# Fitting a minibinder to a charged helical surface

How does a small protein grip a surface where long, positively charged side chains lie beside a modest nonpolar patch and exposed backbone? Polar groups that give up water need new partners, and nonpolar groups need a close fit. That is the problem posed by this site on a Rap1a immunity protein domain-containing protein from Rhodobacterales.

Target sequence, possibly a single domain: MTVYQLLGALGDTAERGDVGNYLRGIIRKELASETPAFCPQDGQGRVDATALRDFALAKAPATADQKDMAARAVIIGYLEREYPCR

Starting minibinder, 86 residues: SNMTQEEFKKEFDSIKAELKKVKAEEGKISLKKARRRLYGLLARLDELFGQIGNDPAFKEGRKSIAELEKEIEALLKEVSAKIAAQ

Structure prediction before any mutation:
């Protein structure tokens, strides 16, 4: 999934379920590792869709960059910011 | 969907068997290792759910995934609470 596809899905009520499943899968897979990139206090890693959208737009403001950037990297970067490990 | 009923059953049963192992190893492995394995099982369920999508042939499969997901999430909450109490 690209950042372009992520931004489209975050803005579409019909895709909210699918993007939610995608985000949850990324979070759970990362938290399954021995050294996760982020450390949520409740162990779940909740995502504010508006905050994620704003973070993604800041990282890739141009449409061409959005189409060439992997959504996973931006999502992990956002979660590192929101849930820093001590 | 491209997934067959046989492929679904094989993966789903494999996840259940691994959960049984995690439960059986209670007190023998660290709580953090148990938590990582439970996150790993949830990630496998997320992948399986994505593979079957909205295919009507997997209506009961989606229900089974949801039930197992709730069971693993409950155990994960218990394990996370024990870690926090340390």

The binder meets the target with its second and third helices. Each candidate is compared with the working design, the best so far, and an edit carries forward only where stated. All structures and outcomes here are computed predictions, untested by experiment.

## 1. D46F

Binder Asp46, on helix 2, forms salt bridges with target Arg24 and Arg28. Is predicted binding better or worse with D46F?

Result: Much worse, most likely. The variant has no reliable placement on the target. A bulky, nonpolar ring probably fits poorly so close to the arginines.

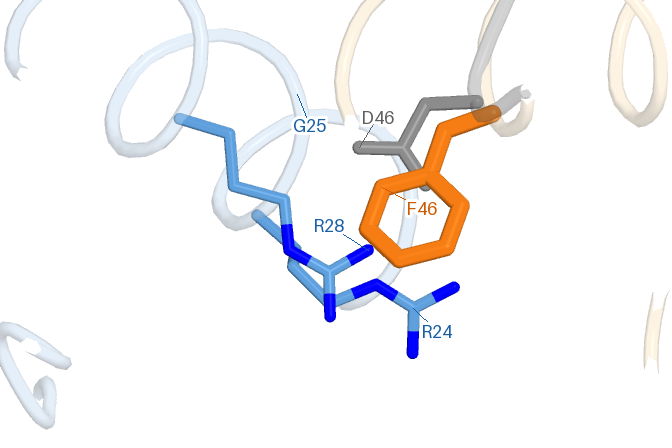
D46F overlaid on the earlier pose near target Arg24, Gly25 and Arg28, with the old side chain gray, the new one orange and target residues blue. Throughout, dashed lines are the polar contacts of just the one model drawn; only those that persist from model to model count as bonds in the text.

## 2. Y39F

Binder Tyr39, on helix 2, rests against target Leu31, Ala32 and Gly43 and hydrogen-bonds to the Gly43 backbone. Say we introduce Y39F: gain, loss or no real change?

Result: A large predicted loss. No convincing complex emerges. Phenylalanine keeps the ring but lacks the hydroxyl, which suggests that the bond to the target's loop is important.

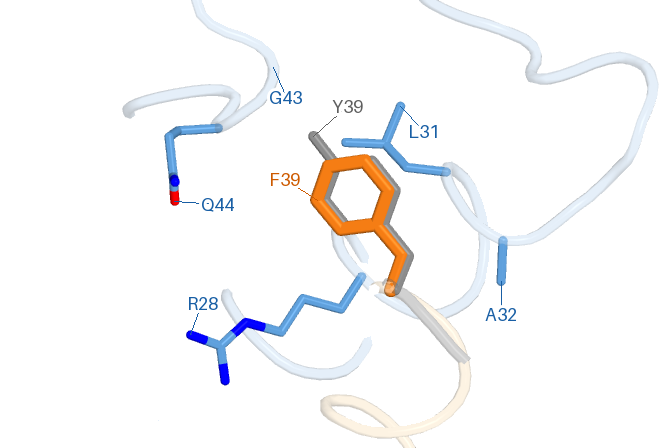
Y39F overlaid on the earlier pose near target Leu31, Ala32 and Gly43.

## 3. F49L

Binder Phe49, on helix 2, only grazes target Asn21. What is the expected effect of F49L on binding?

Result: Neutral. Leucine makes no lasting contact with the target. The ring seems to contribute little here, so a smaller nonpolar group costs little.

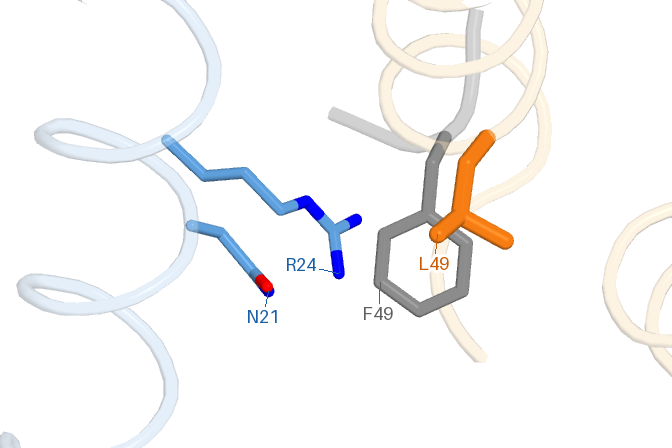
F49L with target Asn21 and Arg24.

## 4. F49S

Would F49S, which replaces that lightly touching binder ring beside target Asn21 with a small polar group, make predicted binding better or worse?

Result: Most likely neither. Serine also stays out of regular contact, probably because it is too short to reach. The position apparently does not need hydrophobic bulk.

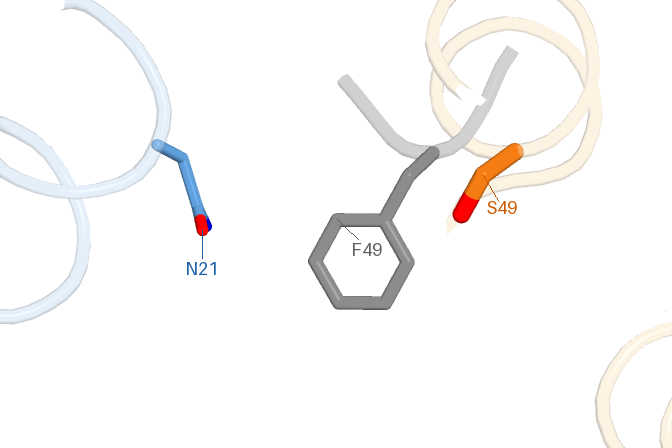
F49S with target Asn21.

## 5. G40K

Binder Gly40, on helix 2, just brushes target Ala32. Suppose we make G40K: gain, loss or little change?

Result: A heavy loss is predicted, and the binder's position becomes uncertain. Glycine may leave room for the helices to approach closely, whereas lysine adds length and positive charge near an already basic surface.

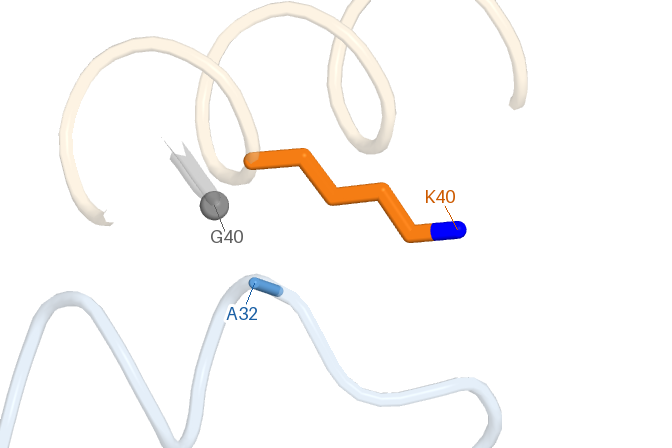
G40K with target Ala32.

## 6. Y39I

Binder Tyr39 lies on target Leu31 and Ala32 while bonding to the Gly43 backbone. In brief, what should Y39I do to binding?

Result: The predicted effect is strongly negative, with no dependable binding arrangement. Isoleucine is hydrophobic, but it presumably cannot replace either the ring's reach or the hydrogen bond.

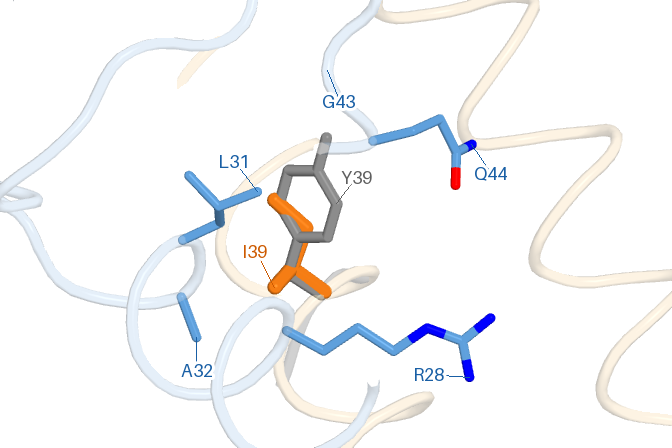
Y39I overlaid on the earlier pose near target Leu31, Ala32 and Gly43.

## 7. D46S

Binder Asp46 pairs its negative charge with target Arg24 and Arg28. Does predicted binding improve or worsen with D46S?

Result: It improves greatly, and D46S joins the working design. Ser46 hydrogen-bonds to target Arg28 and makes a backbone hydrogen bond with Asn21. Binder Leu42 gains a backbone hydrogen bond with Arg28, while binder Glu69 loses its salt bridge to Arg24. A small polar residue may let the helix settle more snugly, outweighing the lost charge pairs.

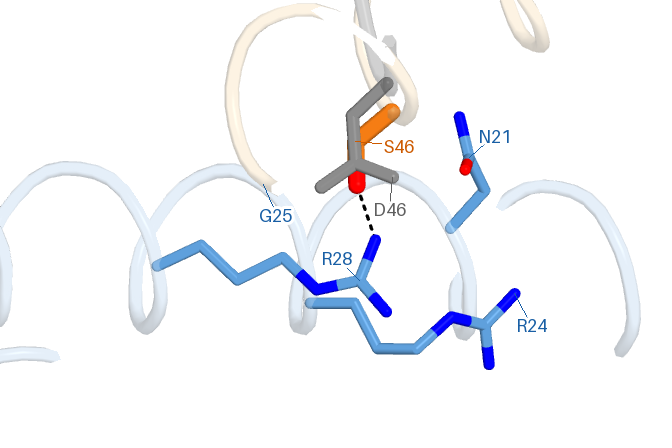
D46S with target Asn21, Arg24, Gly25 and Arg28.

## 8. R36W

In the working design, Arg36 on helix 2 lies along target Ala32, Ser33 and Glu34. Say we introduce R36W: gain, loss or no real change?

Result: A large modelled loss. The complex cannot be placed with confidence. A rigid indole probably follows this turn into the loop less well than flexible arginine, whose charge may also suit nearby Glu34.

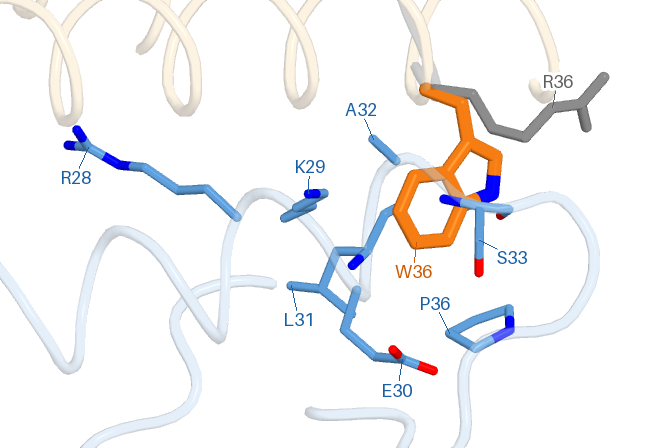
R36W overlaid on the earlier pose near target Leu31, Ala32 and Ser33.

## 9. S80N

Binder Ser80, on helix 3, has no consistent contact with the target. What is the expected effect of S80N?

Result: Neutral. Asparagine reaches just far enough to skim target Asp42 and Gly43, apparently too lightly to matter. Ser80 stays.

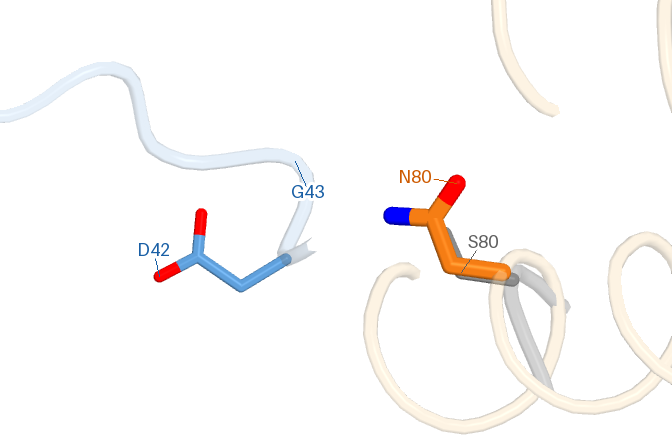
S80N with target Asp42 and Gly43.

## 10. Y39W

Binder Tyr39 combines packing on target Leu31, Ala32 and Gly43 with a hydrogen bond to the Gly43 backbone. Is predicted binding better or worse with Y39W?

Result: Far worse, most likely, and no trustworthy pose is found. Tryptophan can donate a hydrogen bond, but its wider ring and differently placed donor probably miss the geometry tyrosine provides.

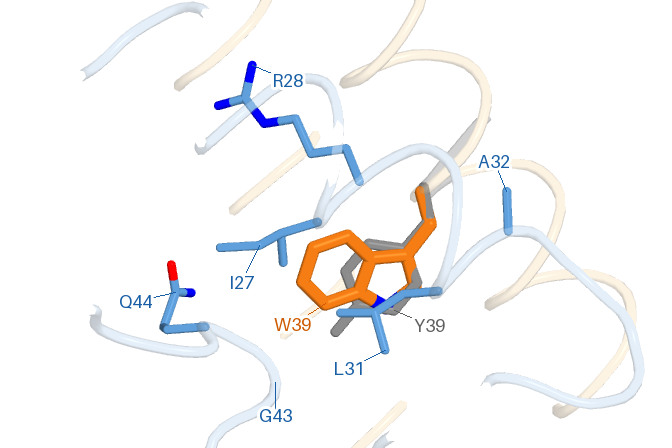
Y39W overlaid on the earlier pose near target Leu31, Ala32 and Gly43.

## 11. Y39F

With Ser46 now present, binder Tyr39 still touches target Leu31 and Ala32 and bonds to the Gly43 backbone. Suppose we make Y39F in this setting: gain, loss or little change?

Result: A large predicted loss, again without a settled pose. The benefit of Ser46 does not appear to make the tyrosine hydroxyl dispensable.

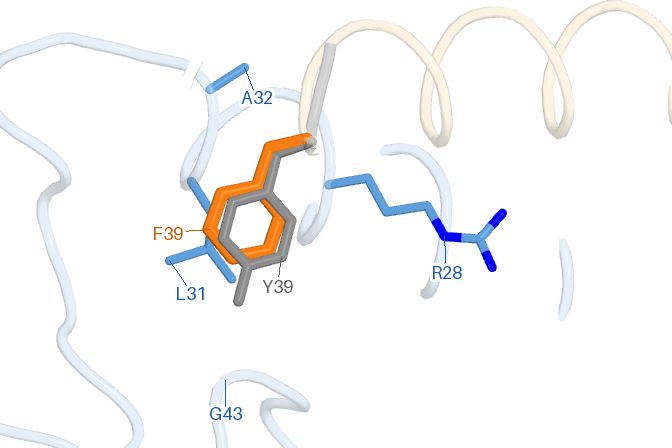
Y39F overlaid on the earlier pose near target Arg28, Leu31, Ala32 and Gly43.

## 12. E73K

Binder Glu73, on helix 3, forms a salt bridge with target Arg28. In brief, what should E73K do to binding?

Result: The computed effect is strongly negative. Lys73 sits close to Arg28, so the likely cause is an attraction replaced by repulsion between positive charges.

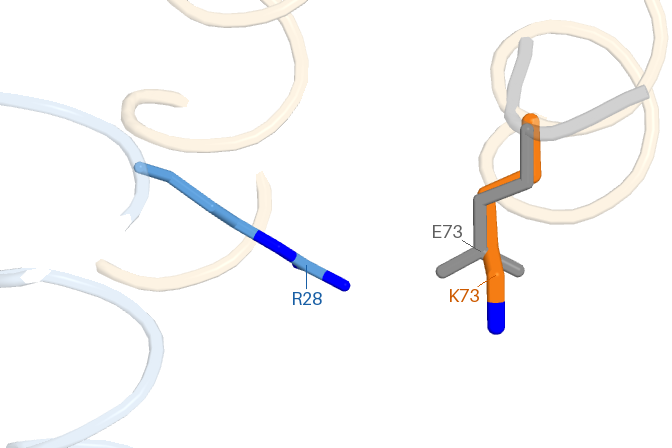
E73K with target Arg28.

## 13. Y39V

Binder Tyr39 reaches across target Leu31 and Ala32 to hydrogen-bond with the Gly43 backbone. Does predicted binding improve or worsen with Y39V?

Result: It worsens sharply. The binder adopts a different pose, with Val39 against target Met1, Asp18 and Val19. Short, nonpolar valine seems unable to hold the original site, and its new contacts do not compensate.

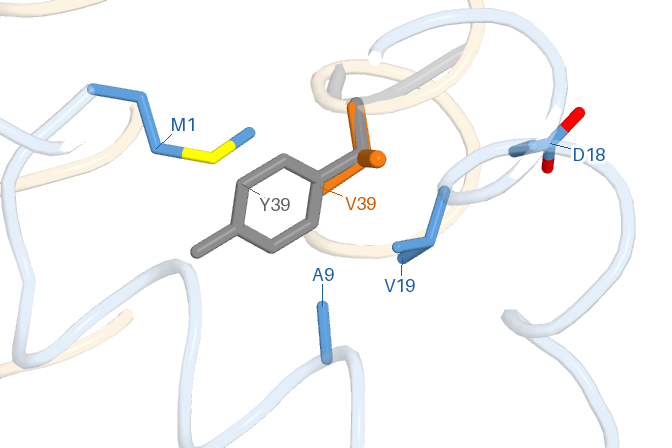
Y39V near target Met1, Asp18 and Val19, with the earlier binder overlaid on the variant's pose.

## 14. L42N

Binder Leu42, on helix 2, presses against target Arg28 and shares a backbone hydrogen bond with it. Say we introduce L42N: gain, loss or no real change?

Result: A steep predicted loss, with the docking left unresolved. Asparagine has the same backbone groups, so the likelier cause is the missing nonpolar support for the arginine. Its weaker preference for helices may contribute.

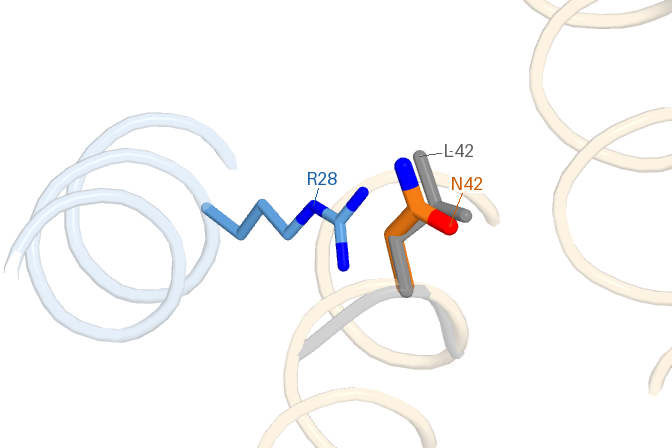
L42N overlaid on the earlier pose near target Arg28.

## 15. E69Q

Binder Glu69, on helix 3, makes a salt bridge with target Arg28. What is the expected effect of E69Q?

Result: Strongly negative. No well-defined complex is obtained. Glutamine has nearly the same shape as glutamate and can still hydrogen-bond, which points to the negative charge as the important feature.

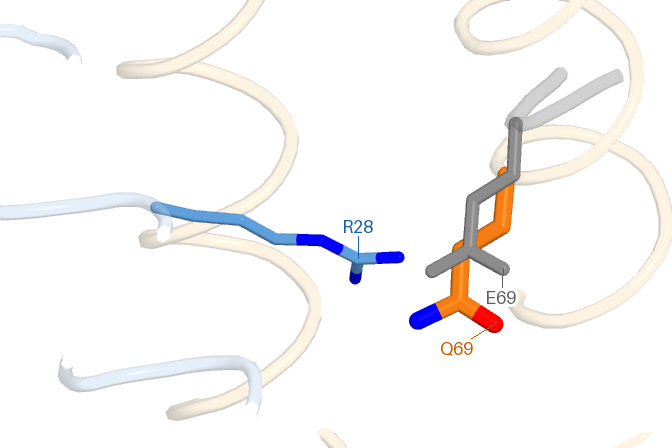
E69Q with target Arg28.

## 16. E69K

Would E69K, which reverses the binder charge that pairs with target Arg28, make predicted binding better or worse?

Result: Much worse, most likely, leaving no credible pose. Lysine may repel the target's arginines, although the glutamine result suggests that losing the acid is damaging enough.

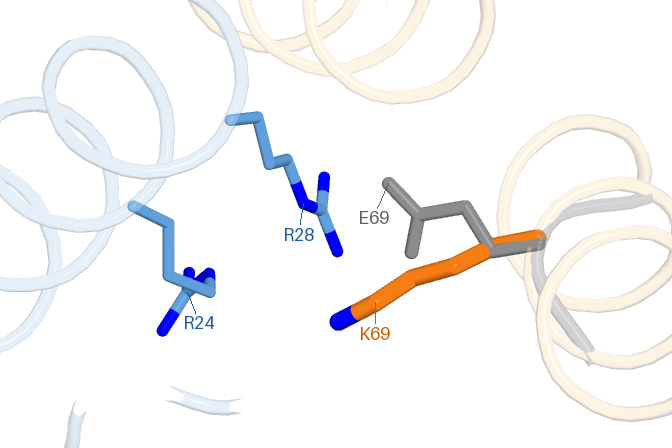
E69K overlaid on the earlier pose near target Arg24 and Arg28.

## 17. K16A

Binder Lys16, on helix 1, makes no sustained contact with the target. Suppose we make K16A: gain, loss or little change?

Result: No real change is predicted. Alanine does not engage the target either, and it suits a helix, so the swap probably disturbs little.

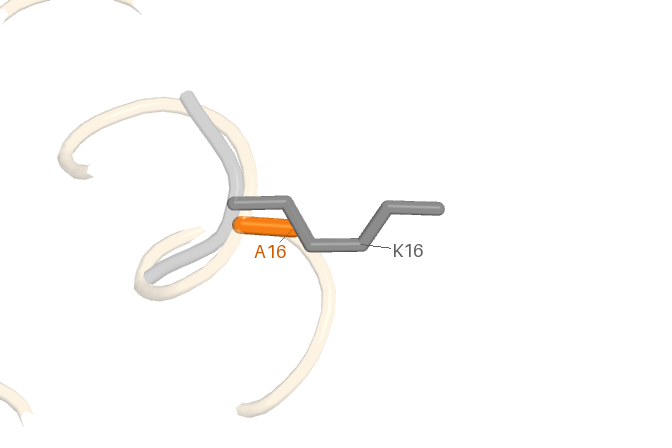
K16A, with no target residue near enough to be drawn.

## 18. R36Y

Binder Arg36 runs along target Ala32, Ser33 and Glu34. In brief, what should R36Y do to binding?

Result: The predicted effect is strongly negative, and the binding arrangement is unclear. As with tryptophan, a ring seems a poor substitute for a flexible, charged chain, though these edits cannot separate shape from charge.

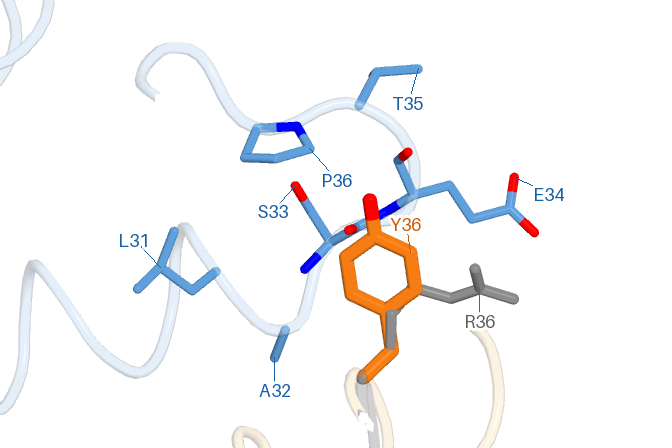
R36Y overlaid on the earlier pose near target Ala32, Ser33 and Glu34.

## 19. F49Q

In the Ser46 working design, binder Phe49 rests against target Asn21. Is predicted binding better or worse with F49Q?

Result: Better, most likely, and F49Q is kept. Gln49 lies against Asn21 too, so the contacts alone do not explain the gain. A long polar side chain may suit this neighbor better than a ring does. Leucine and serine were tried before D46S, which limits the comparison.

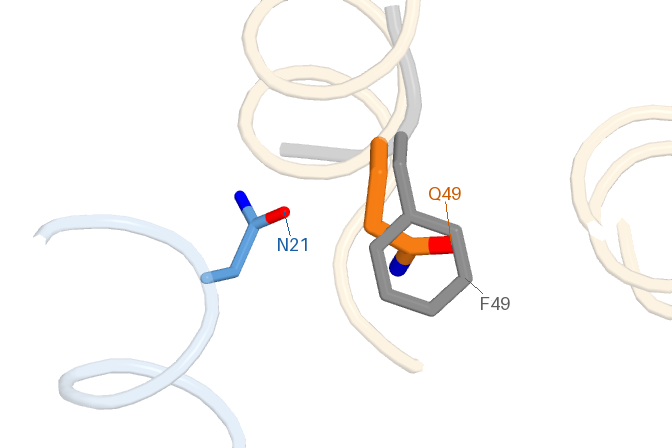
F49Q with target Asn21.

## What does this target want from a binder?

The best design carries D46S/F49Q. Its interface is modelled with confidence, and it is predicted to bind far better than the starting design.

Final sequence: SNMTQEEFKKEFDSIKAELKKVKAEEGKISLKKARRRLYGLLARLSELQGQIGNDPAFKEGRKSIAELEKEIEALLKEVSAKIAAQ

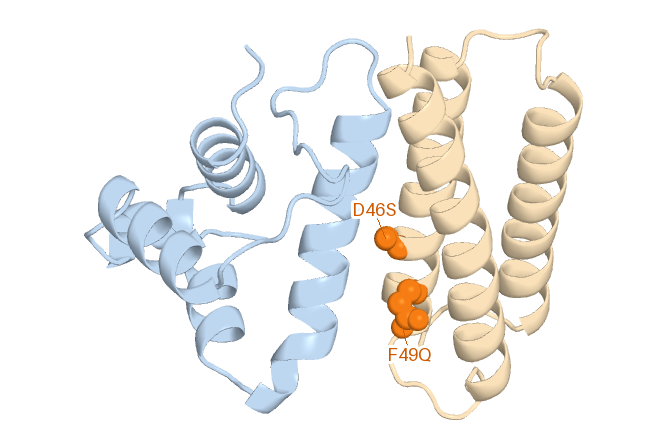
The whole final complex, with the target pale blue, the binder pale orange and the side chains that differ from the start as orange spheres.

The predictions favor surrounding target Arg28 with complementary chemistry: acids at binder positions 69 and 73, nonpolar leucine at 42 and small, polar serine at 46. Binder Ala43, which was never varied, also lies against target Arg28 and Lys29. Beside target Asn21, glutamine is preferred to phenylalanine at binder position 49.

Further along the site, they favor binder Tyr39, with its ring on target Leu31 and Ala32 and its hydrogen bond to the Gly43 backbone. None of the replacements tried there comes close. Flexible binder Arg36 suits the stretch from target Ala32 to Glu34, and glycine is preferred to lysine at binder position 40.

The predictions argue against aromatic bulk at binder positions 36 and 46, asparagine at 42, removing the charge at 69, and lysine at 69 or 73. The edits at 16 and 80 make little difference. Even on this basic surface, an acid is not always the best choice: at position 46, serine is predicted to do much better than aspartate.